# A minibinder against an Rrf2 family regulator

An aspartate, set just after a proline in a surface loop, marked the binding site on this target, an Rrf2 family transcriptional regulator from Nitrospinota. All structures and binding effects described here were computed, and none was measured.

Target sequence: MISQTSEYALRAVICLAQHPDELHTATKIAKLTKVPDPYLSKVLLMLAKHEVVTSKKGLHGGYGLAHSPDKITLWTIINAVDPIKHIKSCPLKLESHGTHLCRLHKRVNDSINMIAELFKTSTVAMILDQPTKSIPLCESKKE

Starting binder, 82 residues: SRLLEGFRAIARAAKGEGDKARLVRLSLGALRQFDGDIKALYNRNDWAFKRIAKRIKNEDPELSRMIFSLLEDLKRAYEAAQ

Predicted starting complex, target first:
């Protein structure tokens, strides 16, 4: 369901949300998120195209969030880089099914819809506010 | 502008560790990165400052009030830029 591209996009956005005091270069984000540099550059360009992040050129430039963390859903991030596909009609194109899904593909599509709804109701702010010792994208200090 | 003066005032008033150290970093970051784009300023700062203002409300109510006052000014500027 979630592709590697989508995973990398989620990491990048969470990283930016955790560090709003500065803009971050692609190289710095890649290091913090452990995403390979060429892959991260592609991900950031897609996120910028879909206005999830913004970029600024220059000495103090880099990437930052385009919207407040409480306004960015996980759904928005995933669909900016690798949209989730729904099944709308019979993939086998059987005439007896017409435009209706058979029982198998209906169950598959219902599962896709449940996952999509979870992402649509989950914001970046909710991820950052979870009470946990496993801080997102962060190595815990040993002290 | 009153926005920039507000960020400077918070950076000067926030003395301590933890949330207060984060306020200094956020305030200086806002001053360093601001280039006239009010939407960017709001989108990067409103949520982060609000979280801290709520957390320190009992410990430092004066600083919390300063933050909320700045955020109200920032919200008005954001709405005017729409």
């Amino acid at each position: 369901m979630i592709s590697q591209t989508s995973e990398y996009a989620l990491r990048a956005v969470i990283c930016l949300a955790q560090h709003p005091d500065e803009l971050h270069t692609a190289t710095k984000i890649a290091k913090l998120t452990k995403v390979p540099d060429p892959y991260l550059s592609k991900v950031l360009l897609m996120l910028a195209k879909h206005e999830v992040v913004t970029s600024k050129k220059g000495l103090h430039g880099g990437y930052g969030l385009a919207h407040s963390p409480d306004k960015i859903t996980l759904w928005t991030i995933i669909n900016a880089v690798d949209p989730i596909k729904h099944i709308k009609s019979c993939p086998l194109k059987l005439e007896s099914h017409g435009t209706h899904l058979c029982r198998l593909h209906k169950r598959v599509n219902d599962s896709i819809n449940m996952i999509a709804e979870l992402f649509k109701t989950s914001t970046v702010a909710m991820i950052l506010d979870q009470p946990t010792k496993s801080i997102p994208l962060c190595e815990s200090k040993k002290e | 502008s009153r926005l920039l003066e507000g960020f400077r005032a918070i950076a000067r008033a926030a003395k301590g560790e933890g949330d207060k150290a984060r306020l200094v970093r956020l305030s200086l970051g806002a001053l360093r990165q601001f280039d006239g784009d009010i939407k960017a300023l709001y989108n990067r700062n409103d949520w982060a400052f609000k979280r801290i203002a709520k957390r320190i409300k009992n410990e430092d109510p004066e600083l919390s009030r300063m933050i909320f006052s700045l955020l109200e000014d920032l919200k008005r500027a954001y709405e005017a830029a729409q």

That aspartate was the target's Asp21. From the binder's helix 2, Leu26 rested against it and the adjacent Pro20, while Arg32 hydrogen-bonded to its backbone. The binder's Gln33 and Asp35 met target Lys56. Along binder helix 3, Asn43 lay against target Ala66 and His67, Arg44 against target Leu23, and Trp47 across target Pro69, Asp70, Ala125, Leu128 and Asp129. The last of these formed a salt bridge with binder Arg51.

Each step mutated the baseline, meaning the best binder so far, and was compared with it.

## The two contacting helices

Step 1 put glutamine in place of Ser1 and asparagine in place of Gln33, and the predicted stability was essentially unchanged. Position 1 made no lasting contact either way. Position 33 traded a hydrogen bond from its backbone to target Lys56 for one to the backbone of target Asp21, and binder Arg25 gained a salt bridge with that aspartate. The starting design remained the baseline.

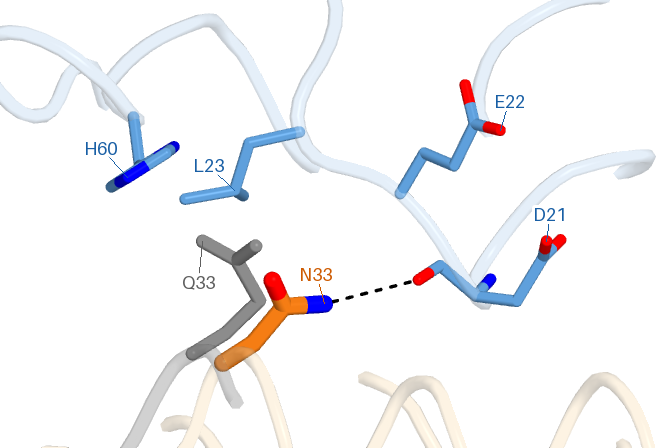
Asparagine (orange) in place of Gln33 (gray), with target Asp21, Glu22, Leu23 and His60 in blue. Each close-up shows one of several predicted models, with close polar atoms joined by dashes; the text counts only contacts that most of the models share.

Step 2, asparagine in place of Gly29 and isoleucine in place of Trp47, was predicted to destabilize the complex greatly. The glycine had only grazed target Asp21, whereas the tryptophan had covered the patch around target Pro69 and Leu128. The variant could not be placed reliably. Losing the broad ring was a plausible cause, though the mutations were not separated.

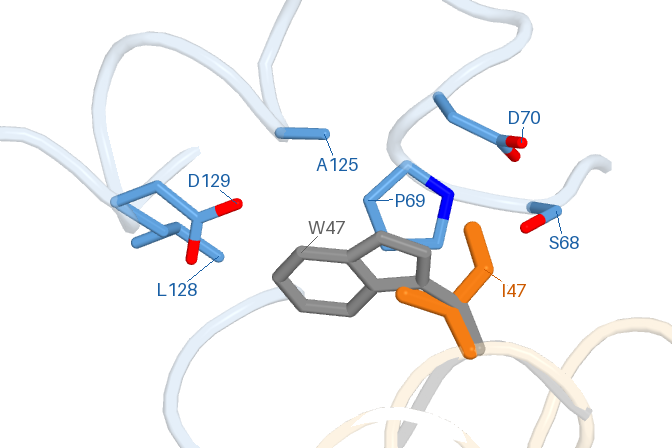
Isoleucine in place of Trp47, overlaid on the earlier pose near target Pro69, Ala125 and Leu128.

In step 3, tyrosine in place of Arg32 and valine in place of Trp47 were strongly disfavored by the calculation. No dependable binding arrangement emerged. Valine was probably too small to span the tryptophan's patch, but removing the arginine that bonded to the backbone of target Asp21 may also have mattered.

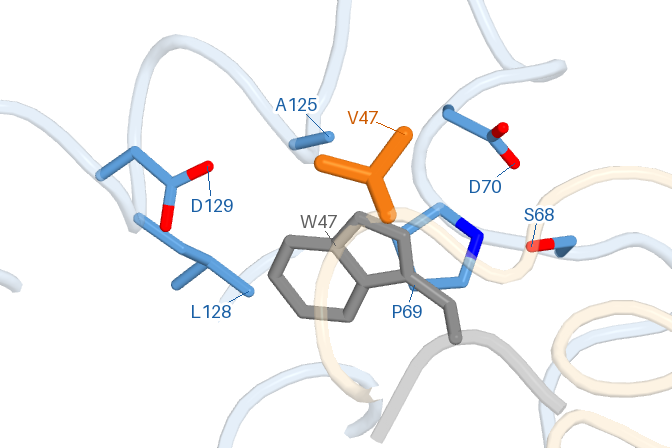
Valine in place of Trp47, overlaid on the earlier pose beside target Pro69, Asp70 and Leu128.

Step 4 combined asparagine in place of Gln33 with arginine in place of Glu59, and was predicted to stabilize the complex. Asn33 again bonded to the backbone of target Asp21, while position 59 had no steady target contact before or after. The contacts did not explain the difference from step 1, although a more positive binder might suit the site's acidic residues. Both mutations entered the baseline.

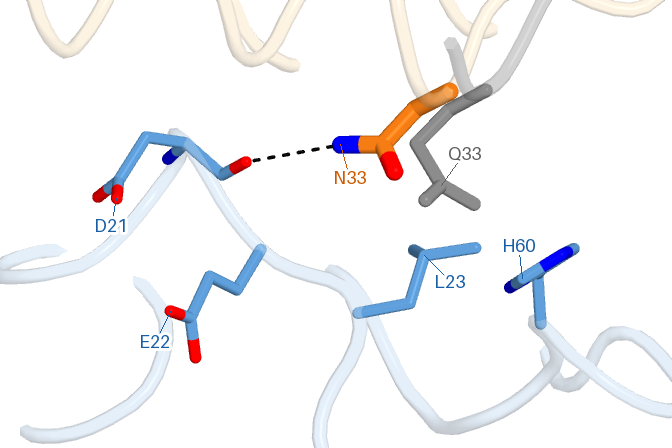
Asparagine in place of Gln33, with target Asp21, Glu22, Leu23 and His60.

Histidine in place of Arg25 and serine in place of Asn43, in step 5, were heavily disfavored by the calculation. His25 packed against and hydrogen-bonded to target Asp21, which the arginine had only brushed. Ser43 kept the bond to the backbone of target Ala66 and the contact with His67, but no longer packed against Ala66. That loss, or the loss of the arginine's charge, may have outweighed the new contacts.

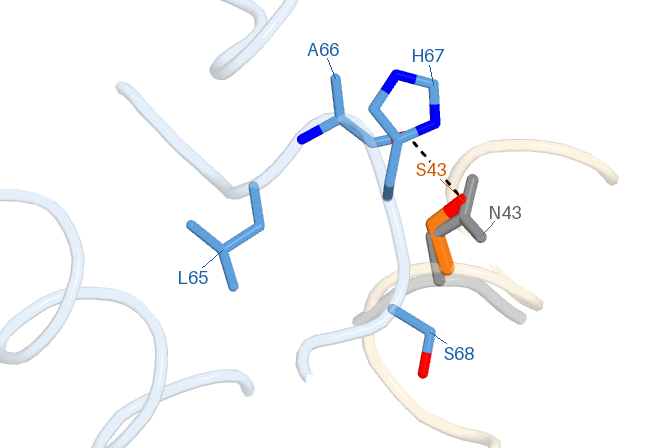
Serine in place of Asn43, beside target Leu65, Ala66, His67 and Ser68.

Step 6 tried tyrosine in place of Trp47 alone, which was predicted to destabilize the complex. Tyrosine still lay on target Pro69, Asp70 and Ala125 and added a hydrogen bond to Asp129, but it gave up Leu128. This suggested that the nonpolar coverage of the larger indole ring was worth more than the added polar bond.

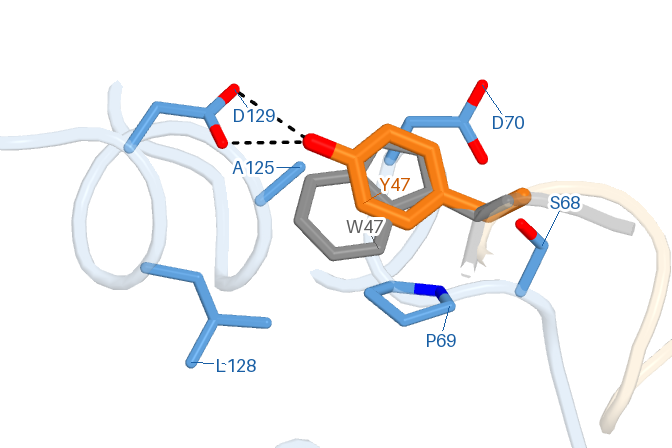
Tyrosine in place of Trp47, among target Pro69, Asp70, Ala125, Leu128 and Asp129.

## Around the target's Pro20 to Leu23 loop

Step 7 introduced tryptophan in place of Arg32 and glutamine in place of Arg44, a pair the calculation strongly disfavored. Arg32 had bonded to the backbone of target Asp21, and Arg44 had leaned on target Leu23. Without them, the binder's position was uncertain. Removing positive charges beside an acidic loop could explain this, but neither mutation could be blamed alone.

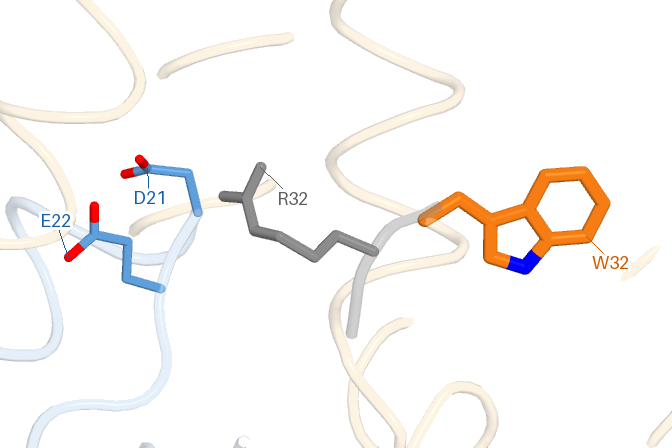
Tryptophan in place of Arg32, overlaid on the earlier pose near target Asp21 and Glu22.

In step 8, glutamine in place of Asn33 and phenylalanine in place of Asn45 were favored by the calculation. The restored glutamine, a methylene longer, bonded to the backbone of target Pro20 as well as Asp21 and lay against Leu23. Phe45 settled on target Pro20 and Asp21, where Asn45 had made no steady contact. Binder Leu26 and Asp35 lost their packing on target Asp21 and Lys56, respectively, but the gains apparently compensated. Both mutations were carried forward.

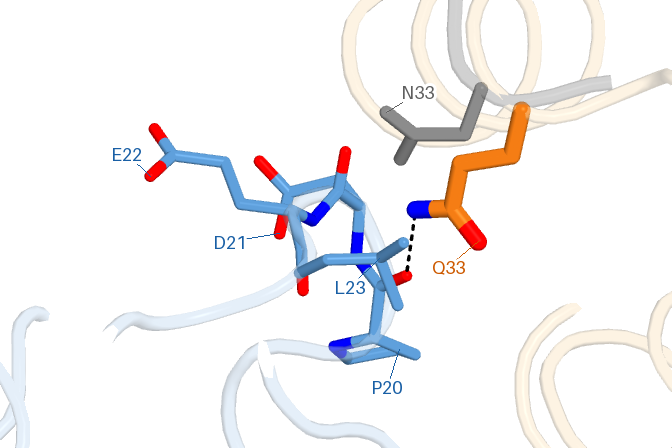
Glutamine in place of Asn33, with target Pro20, Asp21, Glu22 and Leu23.

Methionine in place of Arg44, the only mutation in step 9, was predicted to destabilize the complex severely. The arginine had rested against target Leu23, and the variant had no reliable placement. Methionine offers a long, flexible chain without the charged, hydrogen-bonding tip, so the position seemed to need more than nonpolar packing.

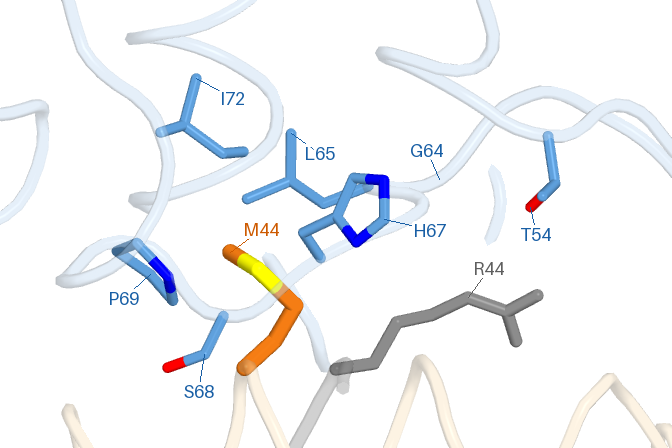
Methionine in place of Arg44, overlaid on the earlier pose near target Thr54, Gly64, Leu65 and His67.

Step 10, tyrosine in place of Phe45 and glycine in place of Arg51, was strongly disfavored by the calculation. Tyr45 kept the ring's packing and bonded to the backbone of target Pro20, where binder Arg44 also gained a bond and binder Gln33 lost one. Gly51 gave up the salt bridge to target Asp129 and the bond to the backbone of Leu128. Those losses, along with glycine's tendency to loosen helices, offered a likely but unisolated cause.

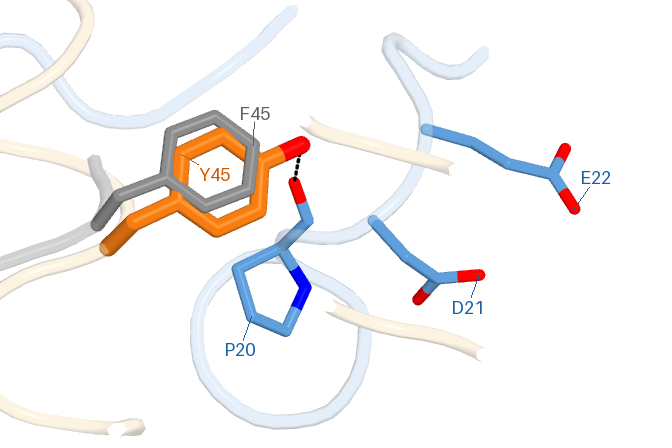
Tyrosine in place of Phe45, beside target Pro20, Asp21 and Glu22.

## The binder's helix 2 and the loop before it

Step 11 set proline in place of Gly18 and asparagine in place of Gln33, and was predicted to destabilize the complex greatly. Neither residue at position 18 held a target contact. Asn33 only skimmed target Asp21, losing glutamine's hold on that loop, although binder Arg44 gained a bond to the backbone of target Pro20. Asparagine had been tolerated earlier, so the proline or the changed surroundings may have been responsible.

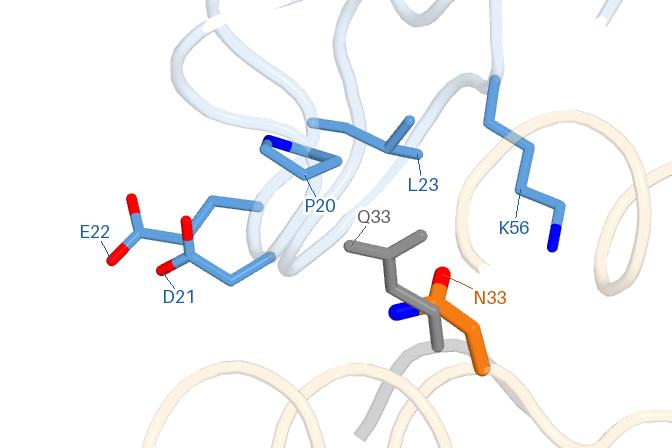
Asparagine in place of Gln33, with target Pro20, Asp21, Leu23 and Lys56.

In step 12, isoleucine in place of Gly18 was sharply disfavored by the calculation. The binder could no longer be positioned with confidence, and since the glycine had made no steady target contact, the interface gave no explanation. Glycine can adopt backbone angles that isoleucine and proline resist, and the binder's loop may have needed them.

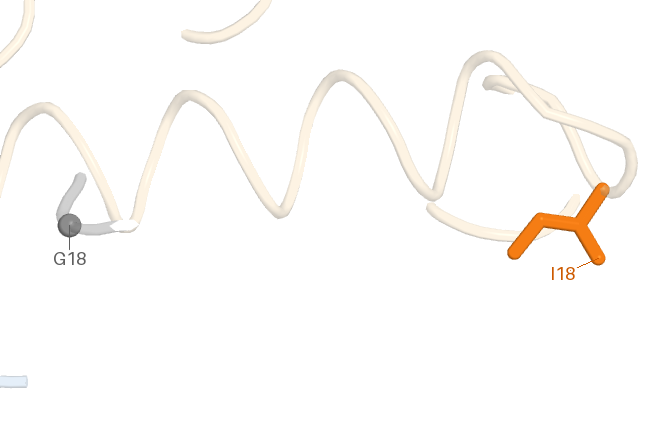
Isoleucine in place of Gly18, overlaid on the earlier pose, with no target residue near enough to draw.

Arginine in place of Gln33, in step 13, was predicted to destabilize the complex by a wide margin. Glutamine's bonds to the backbone of target Pro20 and Asp21 gave way to glancing contacts with Asp21, Glu22, Leu23 and His60. Binder Arg44 picked up bonds to the backbone of target Pro20 and Glu22. Extra positive charge near this acidic loop seemed a poor substitute for a side chain that fitted.

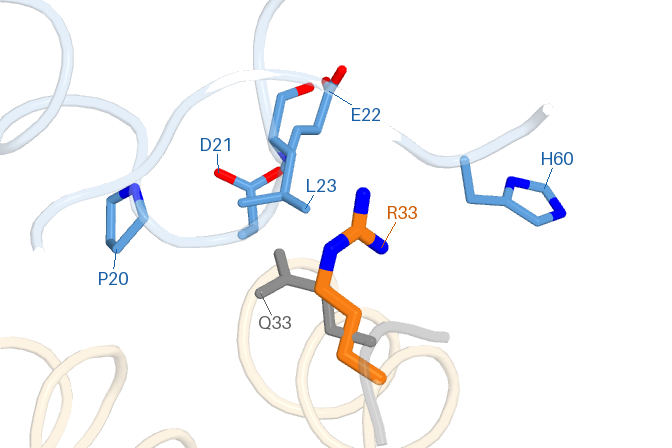
Arginine in place of Gln33, near target Pro20, Asp21, Glu22, Leu23 and His60.

## Between target Pro20 and Leu128

Step 14 tried isoleucine in place of Ala48, and the calculation was about neutral toward it. Alanine had scarcely reached target Pro20, and isoleucine packed against it. That local gain was apparently too small to matter, and the baseline kept its alanine.

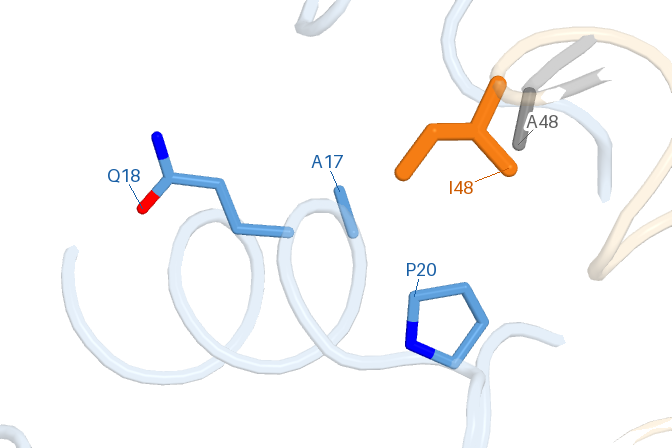
Isoleucine in place of Ala48, beside target Ala17, Gln18 and Pro20.

Step 15 tried phenylalanine in place of Ala48, which was predicted to stabilize the complex. The ring packed against target Ala17, Pro20, Pro69 and Leu128, seemingly filling a nonpolar hollow that isoleucine had not spanned. Nearby, binder Leu26 regained target Asp21, and binder Gln33 exchanged its bond to target Pro20 for one from its own backbone to Lys56. Binder Phe45 lost its packing on the target loop. Phe48 joined the baseline.

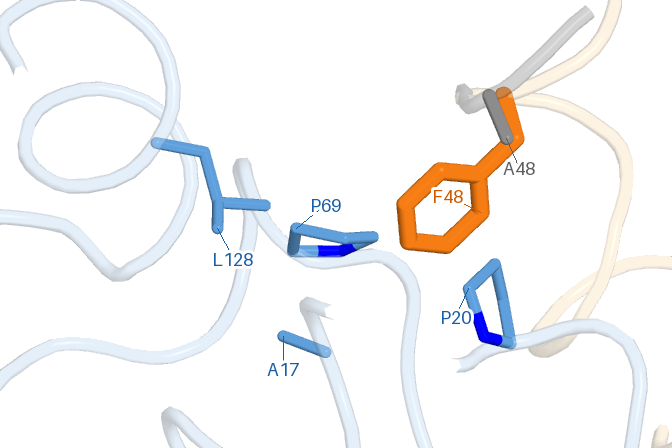
Phenylalanine in place of Ala48, among target Ala17, Pro20, Pro69 and Leu128.

In step 16, serine in place of Leu26 and phenylalanine in place of Trp47 were strongly disfavored by the calculation. The leucine had covered target Pro20 and Asp21, and the tryptophan the patch around target Pro69 and Leu128. No trustworthy arrangement was found, perhaps because both helices had shed nonpolar surface at once.

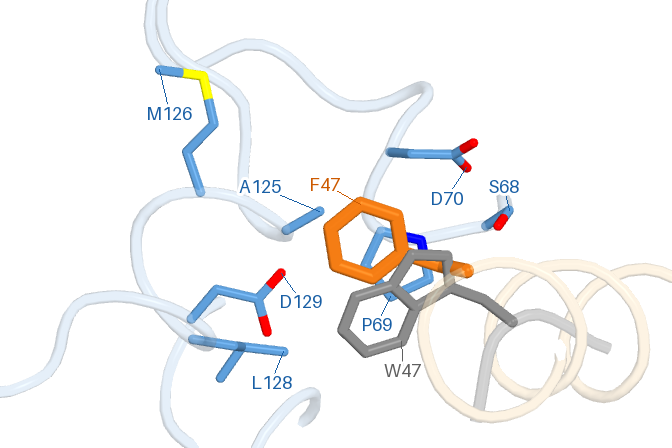
Phenylalanine in place of Trp47, overlaid on the earlier pose near target Pro69, Asp70, Ala125 and Leu128.

## Polar contacts across the site

Step 17 paired lysine in place of Gln33 with phenylalanine in place of Asn43, and was predicted to destabilize the complex severely. Gln33 had engaged target Asp21, Leu23 and Lys56, while Asn43 had engaged target Ala66, His67 and Ser68. The variant's binding mode was unresolved. Neither replacement could mimic an amide's ability to donate and accept hydrogen bonds, a possible reason for the result.

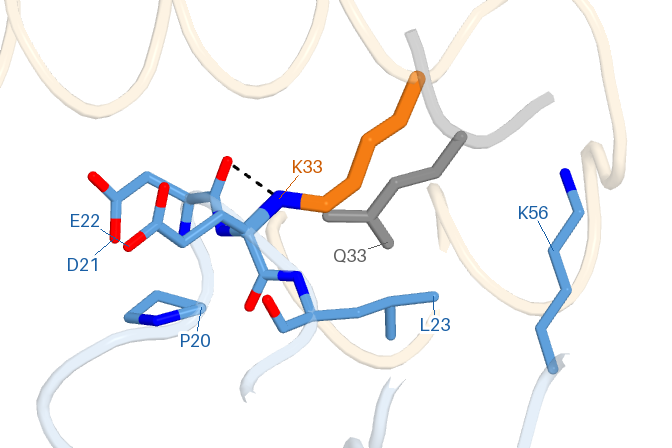
Lysine in place of Gln33, with target Pro20, Asp21, Leu23 and Lys56.

Methionine in place of Arg44 and lysine in place of Arg51, in step 18, were heavily disfavored by the calculation. Arg44 had packed against target Leu23 and bonded to Thr54, and Arg51 had held target Leu128 and Asp129. The variant could not be placed reliably. Methionine alone had done as much in step 9, so little could be learned about the lysine.

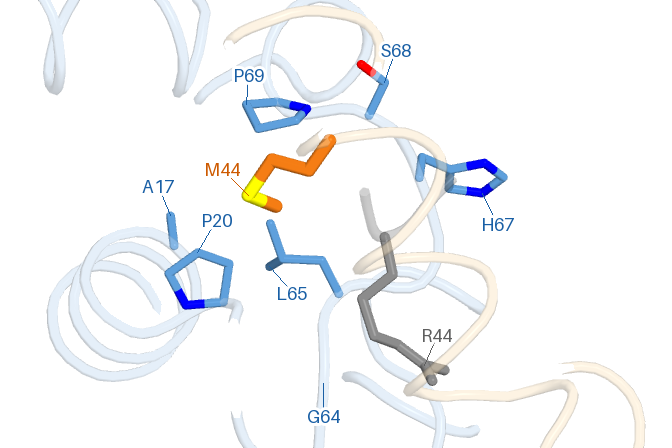
Methionine in place of Arg44, overlaid on the earlier pose near target Ala17, Pro20, Leu65 and Pro69.

Step 19, phenylalanine in place of Gln33 and leucine in place of Phe45, was predicted to destabilize the complex greatly. The binder's placement was again uncertain. Phe45 had by then only brushed target Pro20 and Asp21, so losing glutamine's hydrogen bond to that loop seemed the likelier cause, though this pair could not prove it.

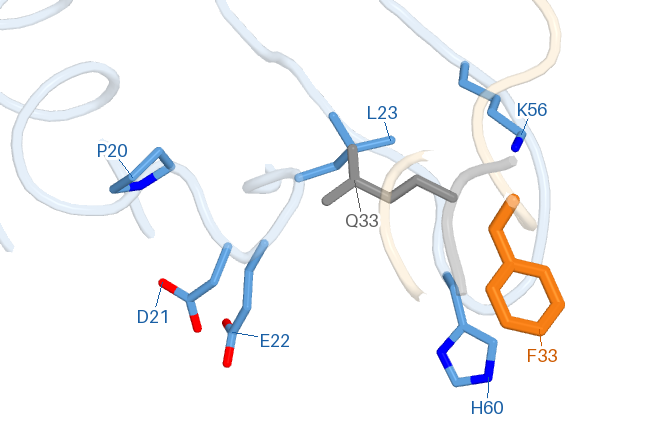
Phenylalanine in place of Gln33, overlaid on the earlier pose near target Asp21, Leu23, Lys56 and His60.

## The whole interface

The best design was the baseline from step 15, which the calculation strongly favored over the start. It carried phenylalanine in place of Asn45, phenylalanine in place of Ala48 and arginine in place of Glu59.

Final binder: SRLLEGFRAIARAAKGEGDKARLVRLSLGALRQFDGDIKALYNRFDWFFKRIAKRIKNRDPELSRMIFSLLEDLKRAYEAAQ

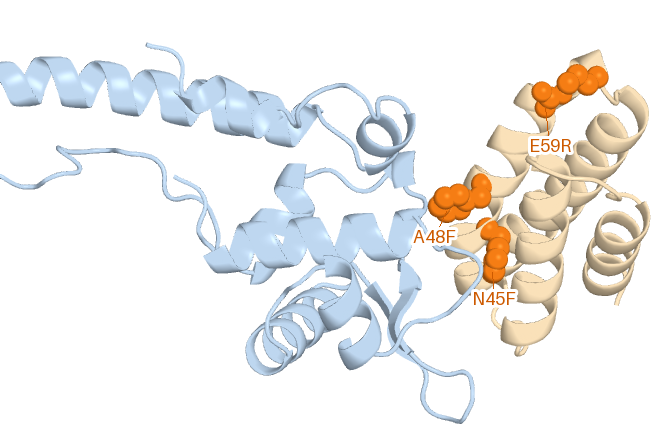
The final complex, with the target pale blue, the binder pale orange and the side chains that differ from the start as orange spheres.

The predictions favored a binder with large aromatic side chains on helix 3: tryptophan at 47 over target Pro69, Asp70, Ala125 and Leu128, and phenylalanine at 48 reaching from target Pro20 to Leu128. Around them, they favored glutamine at 33 for the backbone of target Asp21, and arginine at 44 for target Leu23 and Thr54. The binder's Leu26 added nonpolar packing, Arg32 and Asn43 bonded to target backbone, and Arg51 paired with target Asp129, although these were only ever mutated alongside other positions. The separate worth of binder Phe45 and Arg59 likewise remained unclear.

The predictions argued against a smaller side chain at 47, an uncharged one at 44, a charged or aromatic one at 33, and replacing the loop glycine at 18. An added hydrogen bond was no guarantee of predicted stability when existing packing was lost with it.